# Substitutions in a minibinder against a TNase-like protein

The target was a TNase-like domain-containing protein from Gammaproteobacteria, possibly a single domain of it. Its site combined a hydrophobic patch with surrounding arginines, spread over strands, loops and a helix.

Target sequence: MQRYLFAALLITTMPGSAEVITCRVIGIADGNAFSCRTAEGQRLRVRMAEIDAPDLKQPYGSQARQTLSSHVFGKDVFLTIKGRDDQGRTLARVRAGDVDVNSDMVRTGTAWAYRGQLNDRTLLDLEAVAREFKRGIWSLHKSEQQPPWEWRKQTRSAAR

Starting 63-residue binder: MIDLSKLSKGEREEAEEPIIYFATQLMNKGGMSEDEIVEKMVEKFPDVLESSKRQTFEDLLNL

A model of the two together, with the target as the first chain:
């Protein structure tokens, strides 16, 4: 009975407050998503908030996956929770050590800033610079620079 | 023999974790097709019940 559990009820959701959790990354789906396990043993499916990297089968998709993996795989990361998507995935900004992974993916031309749910407007500036300097995606032929949300519309009717 | 379909959610997630991790390591190396990765997963985890093993491992690659 002398044991105090600091079972983490430190999760508060308030405007201007960030809910932050730690999670060990155990698998990488693509440049947009990974699976991780919390200290409490909960498996989370994490979707990178506010950015959109090419799908795995899309041009630059393997490179986007590998870039995300190089930042996070096998590491403890900090998730700043932004909500959940309609697939039940945790939407998060992701920090690995000192690296803001969402921002790094955009800065290196590995992902678009996703304008549909954009709260961090610095992502637009990072994308503009990546485009200007033809980084990553932006070094490809223009026909290969299709946004992932358009690519998904084009391929959603096909069995893949 | 481990039949993932008969485990509780928590037990299955624990059993799947090393499989997912191994698959991700293979994908990180590059140079392997999905079929080659699944073949390696079958070799590495022979105790998983074989009746659904290939489809299960393919599903795990997509997380």
């Amino acid at each position: 009975m002398q044991r105090y559990l600091f079972a983490a009820l430190l999760i508060t959701t308030m405007p201007g407050s960030a809910e932050v959790i730690t999670c060990r990354v155990i698998g990488i789906a693509d440049g947009n998503a990974f699976s991780c396990r919390t200290a409490e043993g909960q498996r989370l499916r994490v979707r990178m908030a506010e950015i959109d990297a090419p799908d795995l089968k899309q041009p630059y998709g393997s490179q986007a996956r590998q870039t995300l993996s190089s930042h996070v795989f096998g590491k403890d990361v900090f998730l700043t929770i932004k909500g959940r998507d309609d697939q039940g995935r945790t939407l998060a900004r992701v920090r690995a050590g000192d690296v803001d992974v969402n921002s790094d993916m955009v800065r290196t031309g590995t992902a678009w800033a996703y304008r549909g749910q954009l709260n961090d407007r610095t992502l637009l500036d990072l994308e503009a610079v990546a485009r200007e300097f033809k980084r990553g995606i932006w070094s490809l032929h223009k026909s290969e620079q299709q946004p992932p949300w358009e690519w998904r519309k084009q391929t959603r009717s096909a069995a893949r | 023999m481990i039949d993932l379909s008969k485990l509780s959610k928590g037990e299955r997630e624990e059993a799947e974790e090393p499989i997912i991790y191994f698959a991700t390591q293979l994908m990180n190396k590059g140079g392997m097709s999905e079929d080659e990765i699944v073949e390696k997963m079958v070799e590495k985890f022979p105790d998983v019940l074989e009746s659904s093993k290939r489809q299960t491992f393919e599903d795990l690659l997509n997380l």

The binder's first helix lay across target Ile26, Gly27, Ile28 and Phe73, between target Arg37 and Arg43 at one end and Arg65 at the other. All structures and outcomes were computed predictions, with no affinity measurements behind them. A script chose the binder substitutions, and each variant was compared with the parent sequence, the best design up to that point.

## Variant 1: E13Q/L63A

E13Q/L63A was predicted to bind far worse. Binder Glu13 had contacted target Arg43, while the binder's terminal Leu63 had rested against target Gly27, Ile28 and Ala29. The variant could not be placed reliably, perhaps because glutamine removed a complementary charge and alanine covered too little surface.

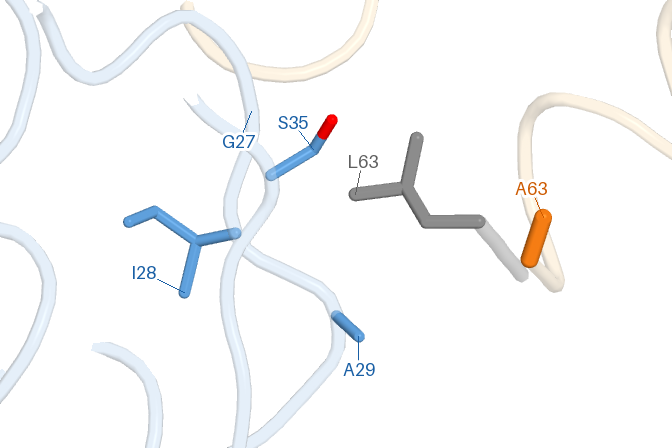
L63A laid onto the parent's pose near target Gly27, Ile28, Ala29 and Ser35, with the old side chain gray, the new one orange and target residues blue. Only one of the repeated predictions is pictured each time, with dashes for its possible hydrogen bonds; a bond that most other predictions lack is treated as absent in the text.

## Variant 2: E13D/E17S/Q25F

E13D/E17S/Q25F came out far behind in the prediction. Binder Glu17 had formed a salt bridge with target Arg37 and touched Ile26, while binder Glu13 and Gln25 had met target Arg43 and Phe73, respectively. No dependable complex emerged. Serine's inability to form that bridge was one plausible cause.

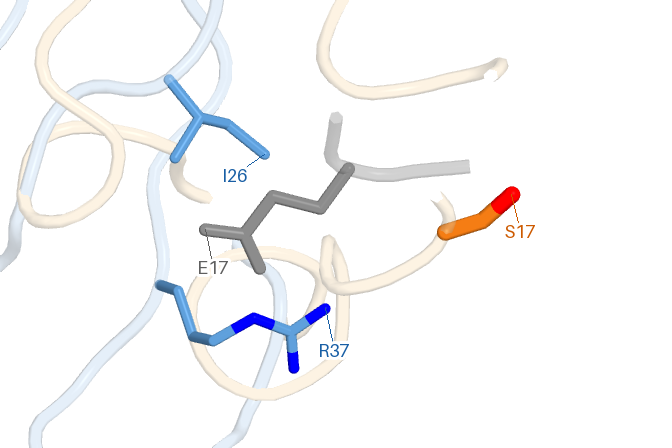
E17S overlaid on the parent's pose, with target Ile26 and Arg37.

## Variant 3: E17D/L63Q

E17D/L63Q gave a large predicted loss, and its binding geometry was uncertain. Aspartate kept the charge at binder position 17 but offered less reach toward target Arg37. Glutamine put a polar amide where leucine had covered target Gly27, Ile28 and Ala29. Either could have been responsible.

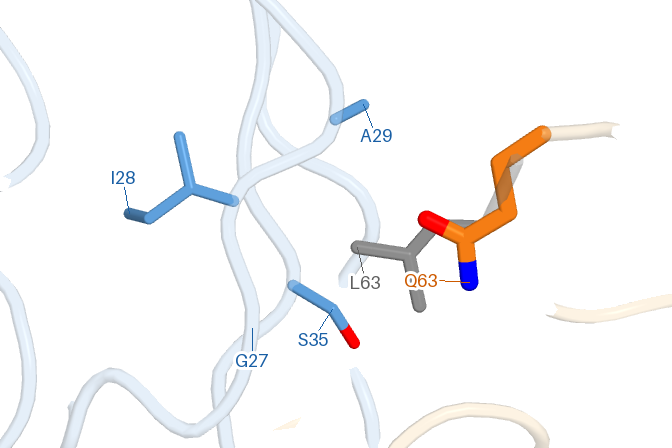
L63Q on the parent's pose, beside target Gly27, Ile28, Ala29 and Ser35.

## Variant 4: E17Q/Q25N

By the score, E17Q/Q25N was far inferior. Glutamine preserved the size of binder Glu17 without the charge that paired with target Arg37, and asparagine shortened the side chain facing target Phe73. Both contacts may have weakened, although no trustworthy structure was available to show it.

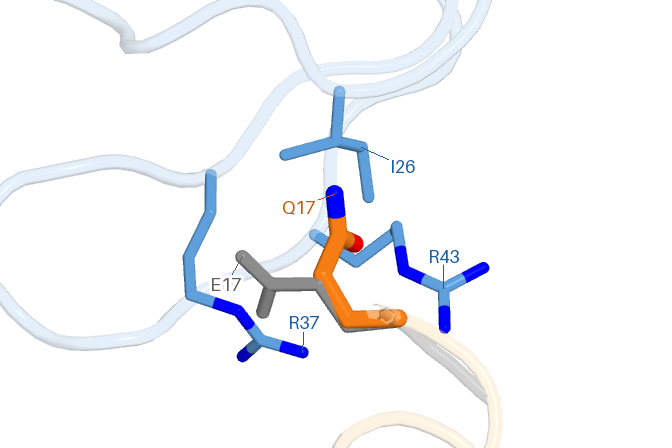
E17Q superimposed on the parent's pose, with target Ile26, Arg37 and Arg43.

## Variant 5: Y21F/M27K/L63I

Y21F/M27K/L63I was much less likely to bind, by the model, and found no clear placement. Binder Tyr21 had covered target Ile26, Phe73 and Gly74, and binder Met27 had leaned on target Arg65. Lysine may have repelled that arginine, or the branching of isoleucine may have fitted poorly at the terminus. The effect of removing the tyrosine hydroxyl could not be separated.

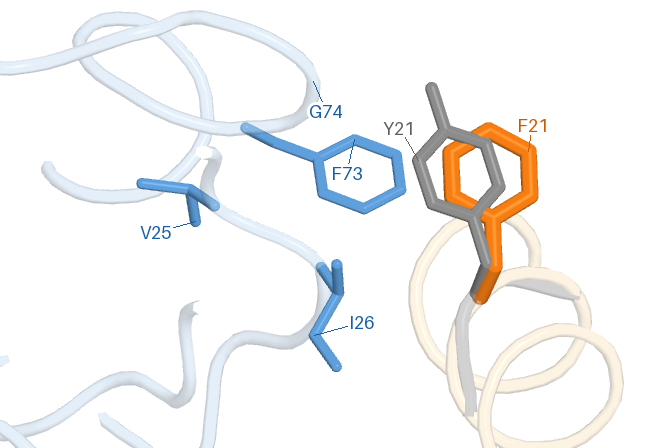
Y21F placed on the parent's pose, with target Val25, Ile26, Phe73 and Gly74.

## Variant 6: Y21P/N28D

Y21P/N28D was predicted to bind better and replaced the starting design as the parent sequence. Binder Asn28 had hydrogen-bonded to target Arg65; aspartate formed a salt bridge there and kept the hydrogen bonds to target Gln66 and Ser69. Binder Pro21 still met target Ile26 and Phe73, but not Gly74.

Elsewhere, binder Leu63 gained packing against target Phe34, Ser35 and Arg45, while binder Glu17 lost contact with target Ile26. The new charge pair was a plausible source of the gain, but proline, which can bend a helix, might also have adjusted the fit.

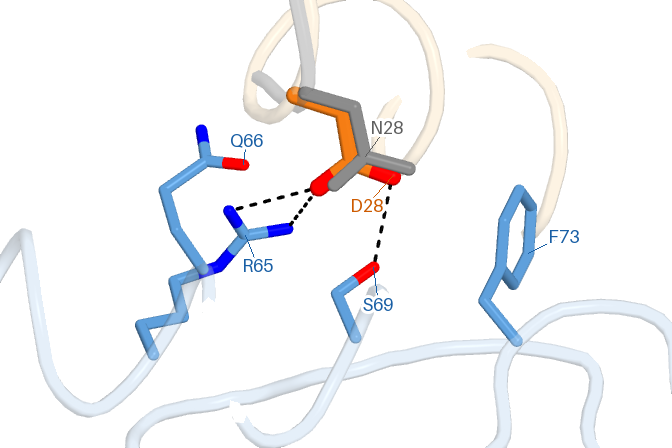
N28D with target Arg65, Gln66, Ser69 and Phe73.

## Variant 7: P21F/L60F/L63Q

P21F/L60F/L63Q was far inferior by the score. The binder shifted, and its residue 21 left target Ile26 and Phe73, only grazing Arg37. Binder position 60, in the third helix, lost its hold on target Gly27 and Ile28. Binder Gln63 merely brushed target Arg45, where leucine had also contacted Ala29, Ala33, Phe34 and Ser35.

The salt bridge from binder Glu16 to target Arg43 disappeared too, as did packing between binder Thr24 and target Ile28. Extra bulk at 60 or polarity at 63 may have unseated the interface.

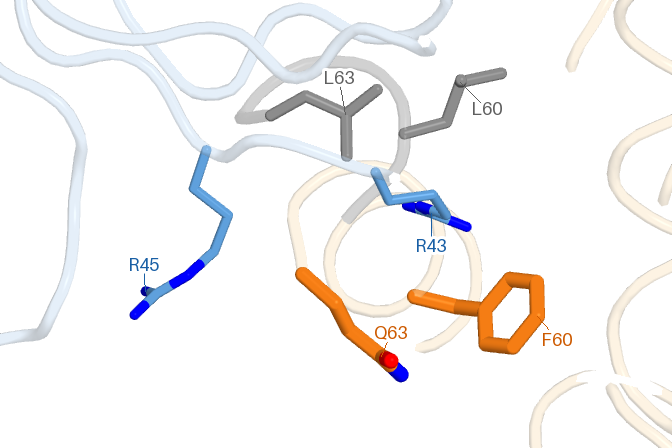
L63Q and L60F near target Arg43 and Arg45, with the old binder laid onto the new pose.

## Variant 8: S8G/Q25K

A large predicted loss followed S8G/Q25K, with no reliable docking. Binder Ser8 lay in a loop without persistent target contact, whereas binder Gln25 had touched target Phe73. Glycine might have loosened the loop, and lysine added positive charge facing an arginine-rich site.

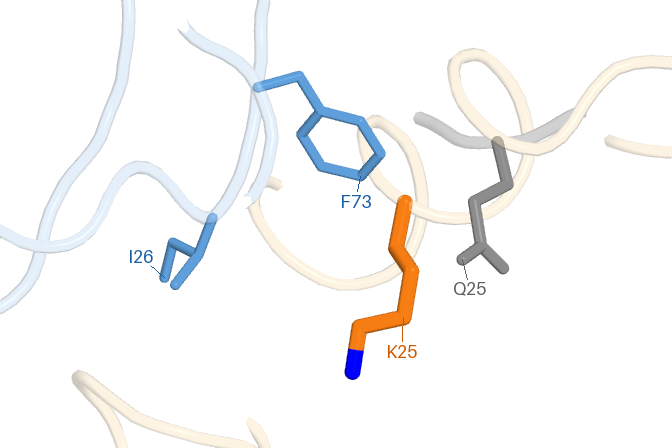
Q25K on the parent's pose, with target Ile26 and Phe73.

## Variant 9: M27F/D28N/L60F

M27F/D28N/L60F was predicted to bind much worse. Asparagine removed the charge pairing with target Arg65, while aromatic rings replaced the methionine against that arginine and the leucine against target Gly27 and Ile28. The complex was poorly defined, so lost attraction and crowding both remained possible.

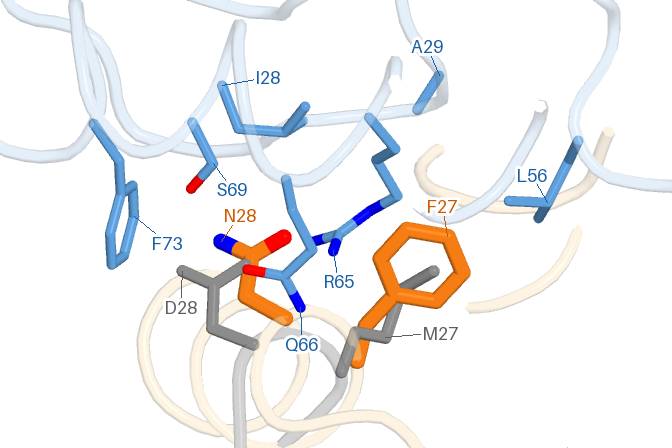
D28N and M27F overlaid on the parent's pose, with target Ile28, Ala29, Leu56, Arg65, Gln66, Ser69 and Phe73.

## Variant 10: P21L/T24Y/L63F

The prediction put P21L/T24Y/L63F far behind, without a settled pose. Binder Thr24 had fitted against target Gly27, Ile28 and Phe73 and hydrogen-bonded to the Ile28 backbone. Such a close approach probably left little room for tyrosine, though the larger residues at binder positions 21 and 63 could also have disturbed packing.

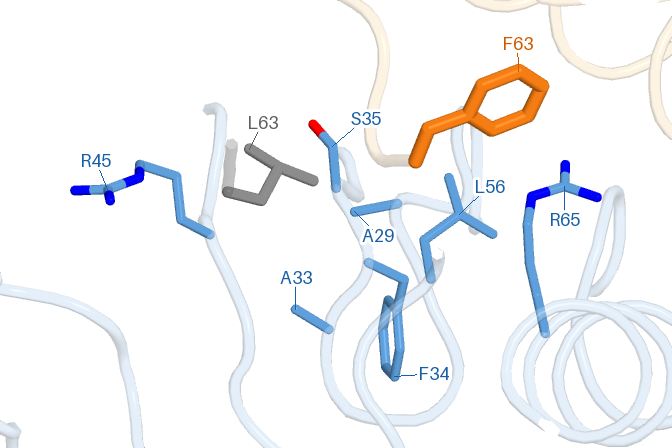
L63F on the parent's pose, among target Ala29, Ala33, Phe34, Ser35, Arg45, Leu56 and Arg65.

## Variant 11: Q25K/M32F

By the model, Q25K/M32F was far less likely to bind. Lysine again replaced the glutamine against target Phe73, this time alongside a change at binder Met32, a loop residue with no lasting target contact. No convincing complex formed, and the added charge could not be blamed alone.

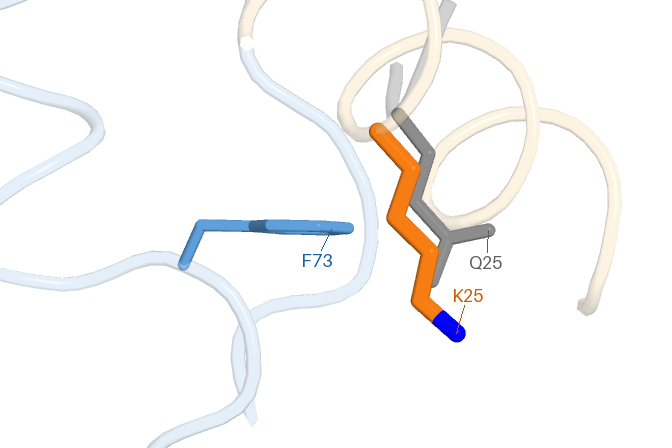
Q25K laid onto the parent's pose beside target Phe73.

## Variant 12: E13W/E17D/L60V

E13W/E17D/L60V produced a large predicted loss and an uncertain pose. Tryptophan put a bulky neutral ring where glutamate had met target Arg43. The shorter aspartate and valine may have struggled to reach target Arg37 and the Gly27–Ile28 stretch, respectively.

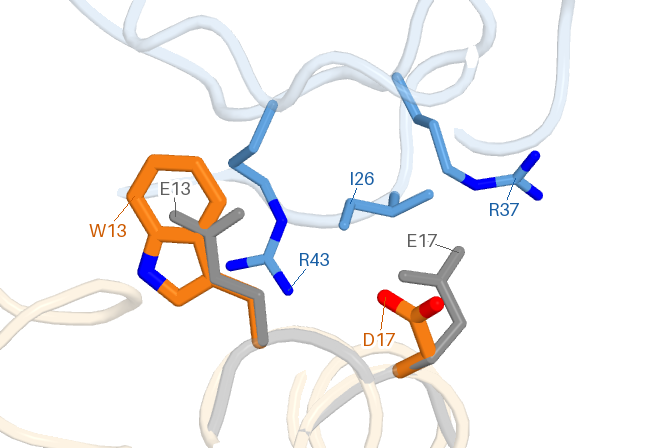
E13W and E17D on the parent's pose, with target Ile26, Arg37 and Arg43.

## Variant 13: P21F/K29Q/L63Q

P21F/K29Q/L63Q proved greatly inferior by the score and could not be positioned with confidence. Binder Pro21 had contacted target Ile26 and Phe73, while binder Lys29 had no regular target partner. Losing the nonpolar leucine against target Ala29, Ala33 and Phe34 was a possible cause shared with variant 7.

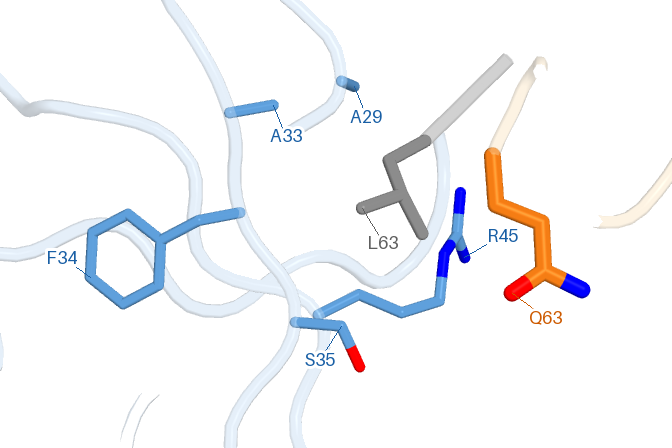
L63Q superimposed on the parent's pose, with target Ala29, Ala33, Phe34, Ser35 and Arg45.

## Variant 14: S8G/M32F

S8G/M32F was predicted to bind far worse, with no dependable placement. Neither binder loop residue had consistently touched the target, so the contacts did not explain the result. It also weakened the case against Q25K, which had been paired with one of these substitutions each time.

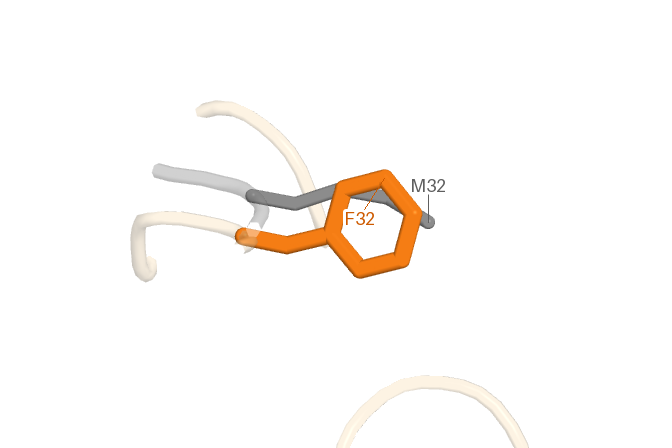
M32F on the parent's pose, with no target residue close enough to draw.

## Variant 15: P21Q/L63I

P21Q/L63I fell far behind in the prediction, its geometry unresolved. Glutamine introduced a polar group opposite target Ile26 and Phe73. Isoleucine kept the binder's terminus hydrophobic but branched nearer the backbone, possibly spoiling the fit around target Ala33 and Phe34.

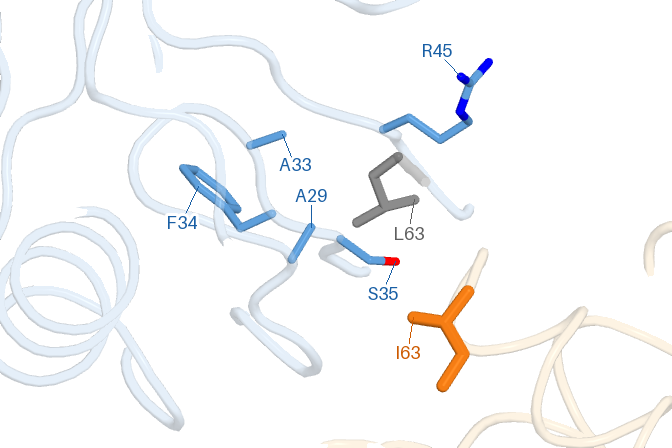
L63I overlaid on the parent's pose, with target Ala29, Ala33, Phe34, Ser35 and Arg45.

## Variant 16: P21L/M27L/E34L

For P21L/M27L/E34L, the predicted loss was large. Binder Pro21 had met target Ile26 and Phe73, and binder Met27 had met target Arg65; Glu34, in the binder's second helix, had no stable target contact. Leucine kept both interface positions nonpolar, so the contacts offered no clear reason why a reliable pose was lost.

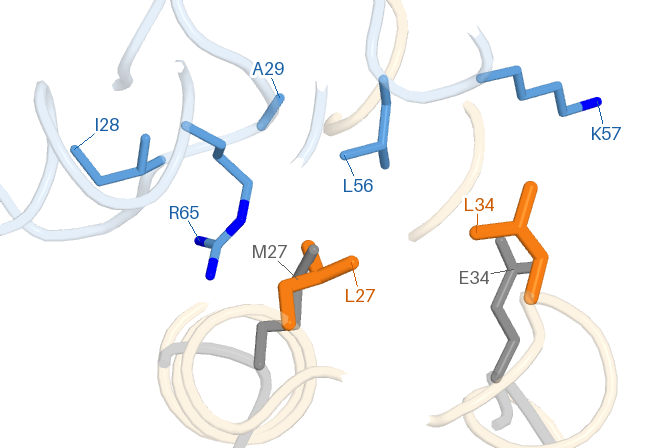
M27L and E34L with target Ile28, Ala29, Leu56, Lys57 and Arg65.

## Variant 17: M27K/L63Q

The model rated M27K/L63Q much less likely to bind and gave no firm arrangement. Both substitutions replaced hydrophobic contacts. Lysine beside target Arg65 may have been repulsive, and glutamine near target Ala29 and Ala33 may have been costly to bury.

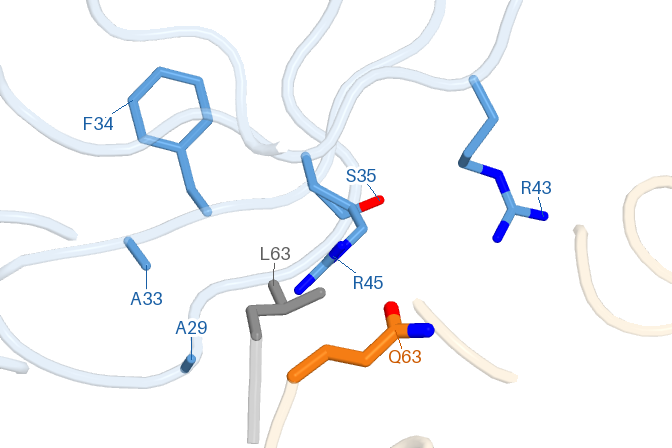
L63Q on the parent's pose, with target Ala29, Ala33, Phe34, Ser35, Arg43 and Arg45.

## Variant 18: E17D/L60Q

E17D/L60Q was predicted to bind much worse. It shortened the acid paired with target Arg37 and replaced the leucine against target Gly27 and Ile28 with a polar residue. Without a credible pose, reduced reach and poorer packing remained inferences.

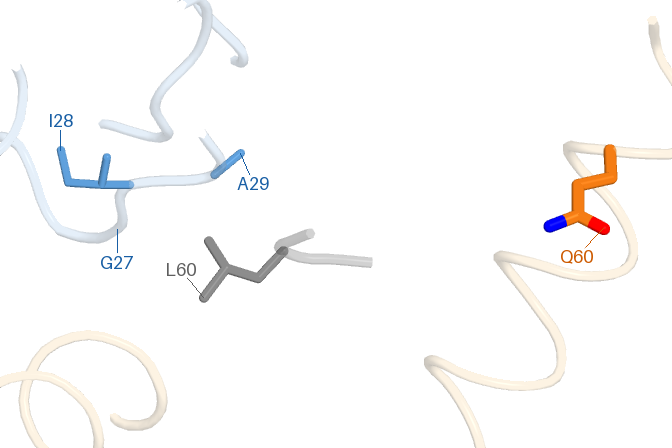
L60Q placed on the parent's pose, with target Gly27, Ile28 and Ala29.

## Variant 19: P21F/M41L/K53A

P21F/M41L/K53A came out ahead in the prediction and was kept. Binder Phe21 covered target Gly74 as well as Ile26 and Phe73, and binder Glu17 regained contact with target Ile26. Binder Asp28 lost its backbone hydrogen bond to target Gln66. Positions 41 and 53, in the binder's second and third helices, had no sustained target contact before or after.

The ring plausibly suited the hydrophobic patch, although the other substitutions might have helped through the fold. Phenylalanine at 21 had also appeared in variants 5, 7 and 13, each lacking binder Leu63, which suggested that those losses depended on the accompanying changes.

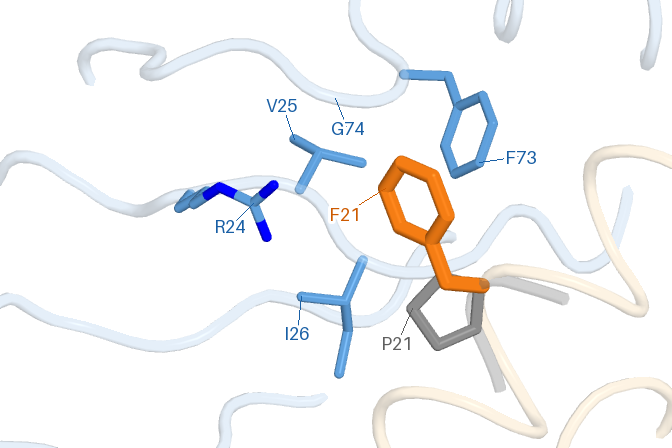
P21F with target Arg24, Val25, Ile26, Phe73 and Gly74.

## The final design and what the predictions favored

Variant 19 was the best design overall, far superior to the start by the score and with a confidently modelled interface. Its net substitutions were Y21F/N28D/M41L/K53A.

Final sequence: MIDLSKLSKGEREEAEEPIIFFATQLMDKGGMSEDEIVEKLVEKFPDVLESSARQTFEDLLNL

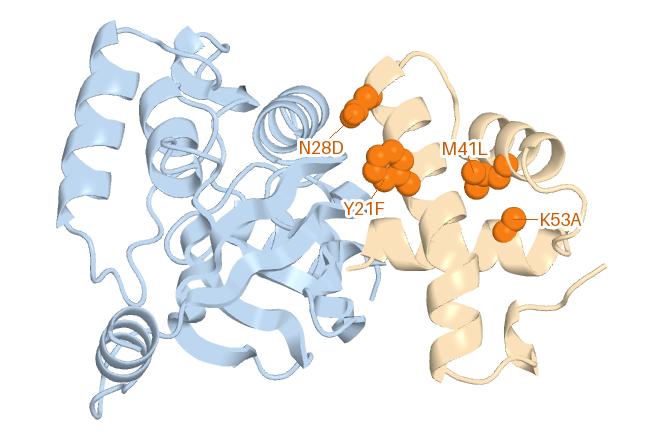
The whole final complex, with the target pale blue, the binder pale orange and side chains that differ from the start as orange spheres.

The predictions favored a helix with a largely nonpolar center and acids on both sides. Binder Ile20, Phe21 and the compact Thr24 together covered target Ile26, Gly27, Ile28 and Phe73, with binder Gln25 alongside. Binder Glu13 and Glu16 faced target Arg43, and a full-length glutamate at 17 paired with target Arg37. At the other end, the binder's flexible Met27 and acidic Asp28 engaged target Arg65. Beyond that helix, the predictions favored leucines at binder positions 60 and 63 against the target's strands.

The changes to avoid, by the model, were shortening or neutralizing binder Glu17, placing lysine opposite target Arg65, adding a bulky ring at binder position 24, and replacing either leucine, even with another hydrophobic residue. Binder loops away from the interface were not automatically safe to change either. Because every variant combined substitutions, these preferences were inferred from patterns across the variants, with no position tested alone.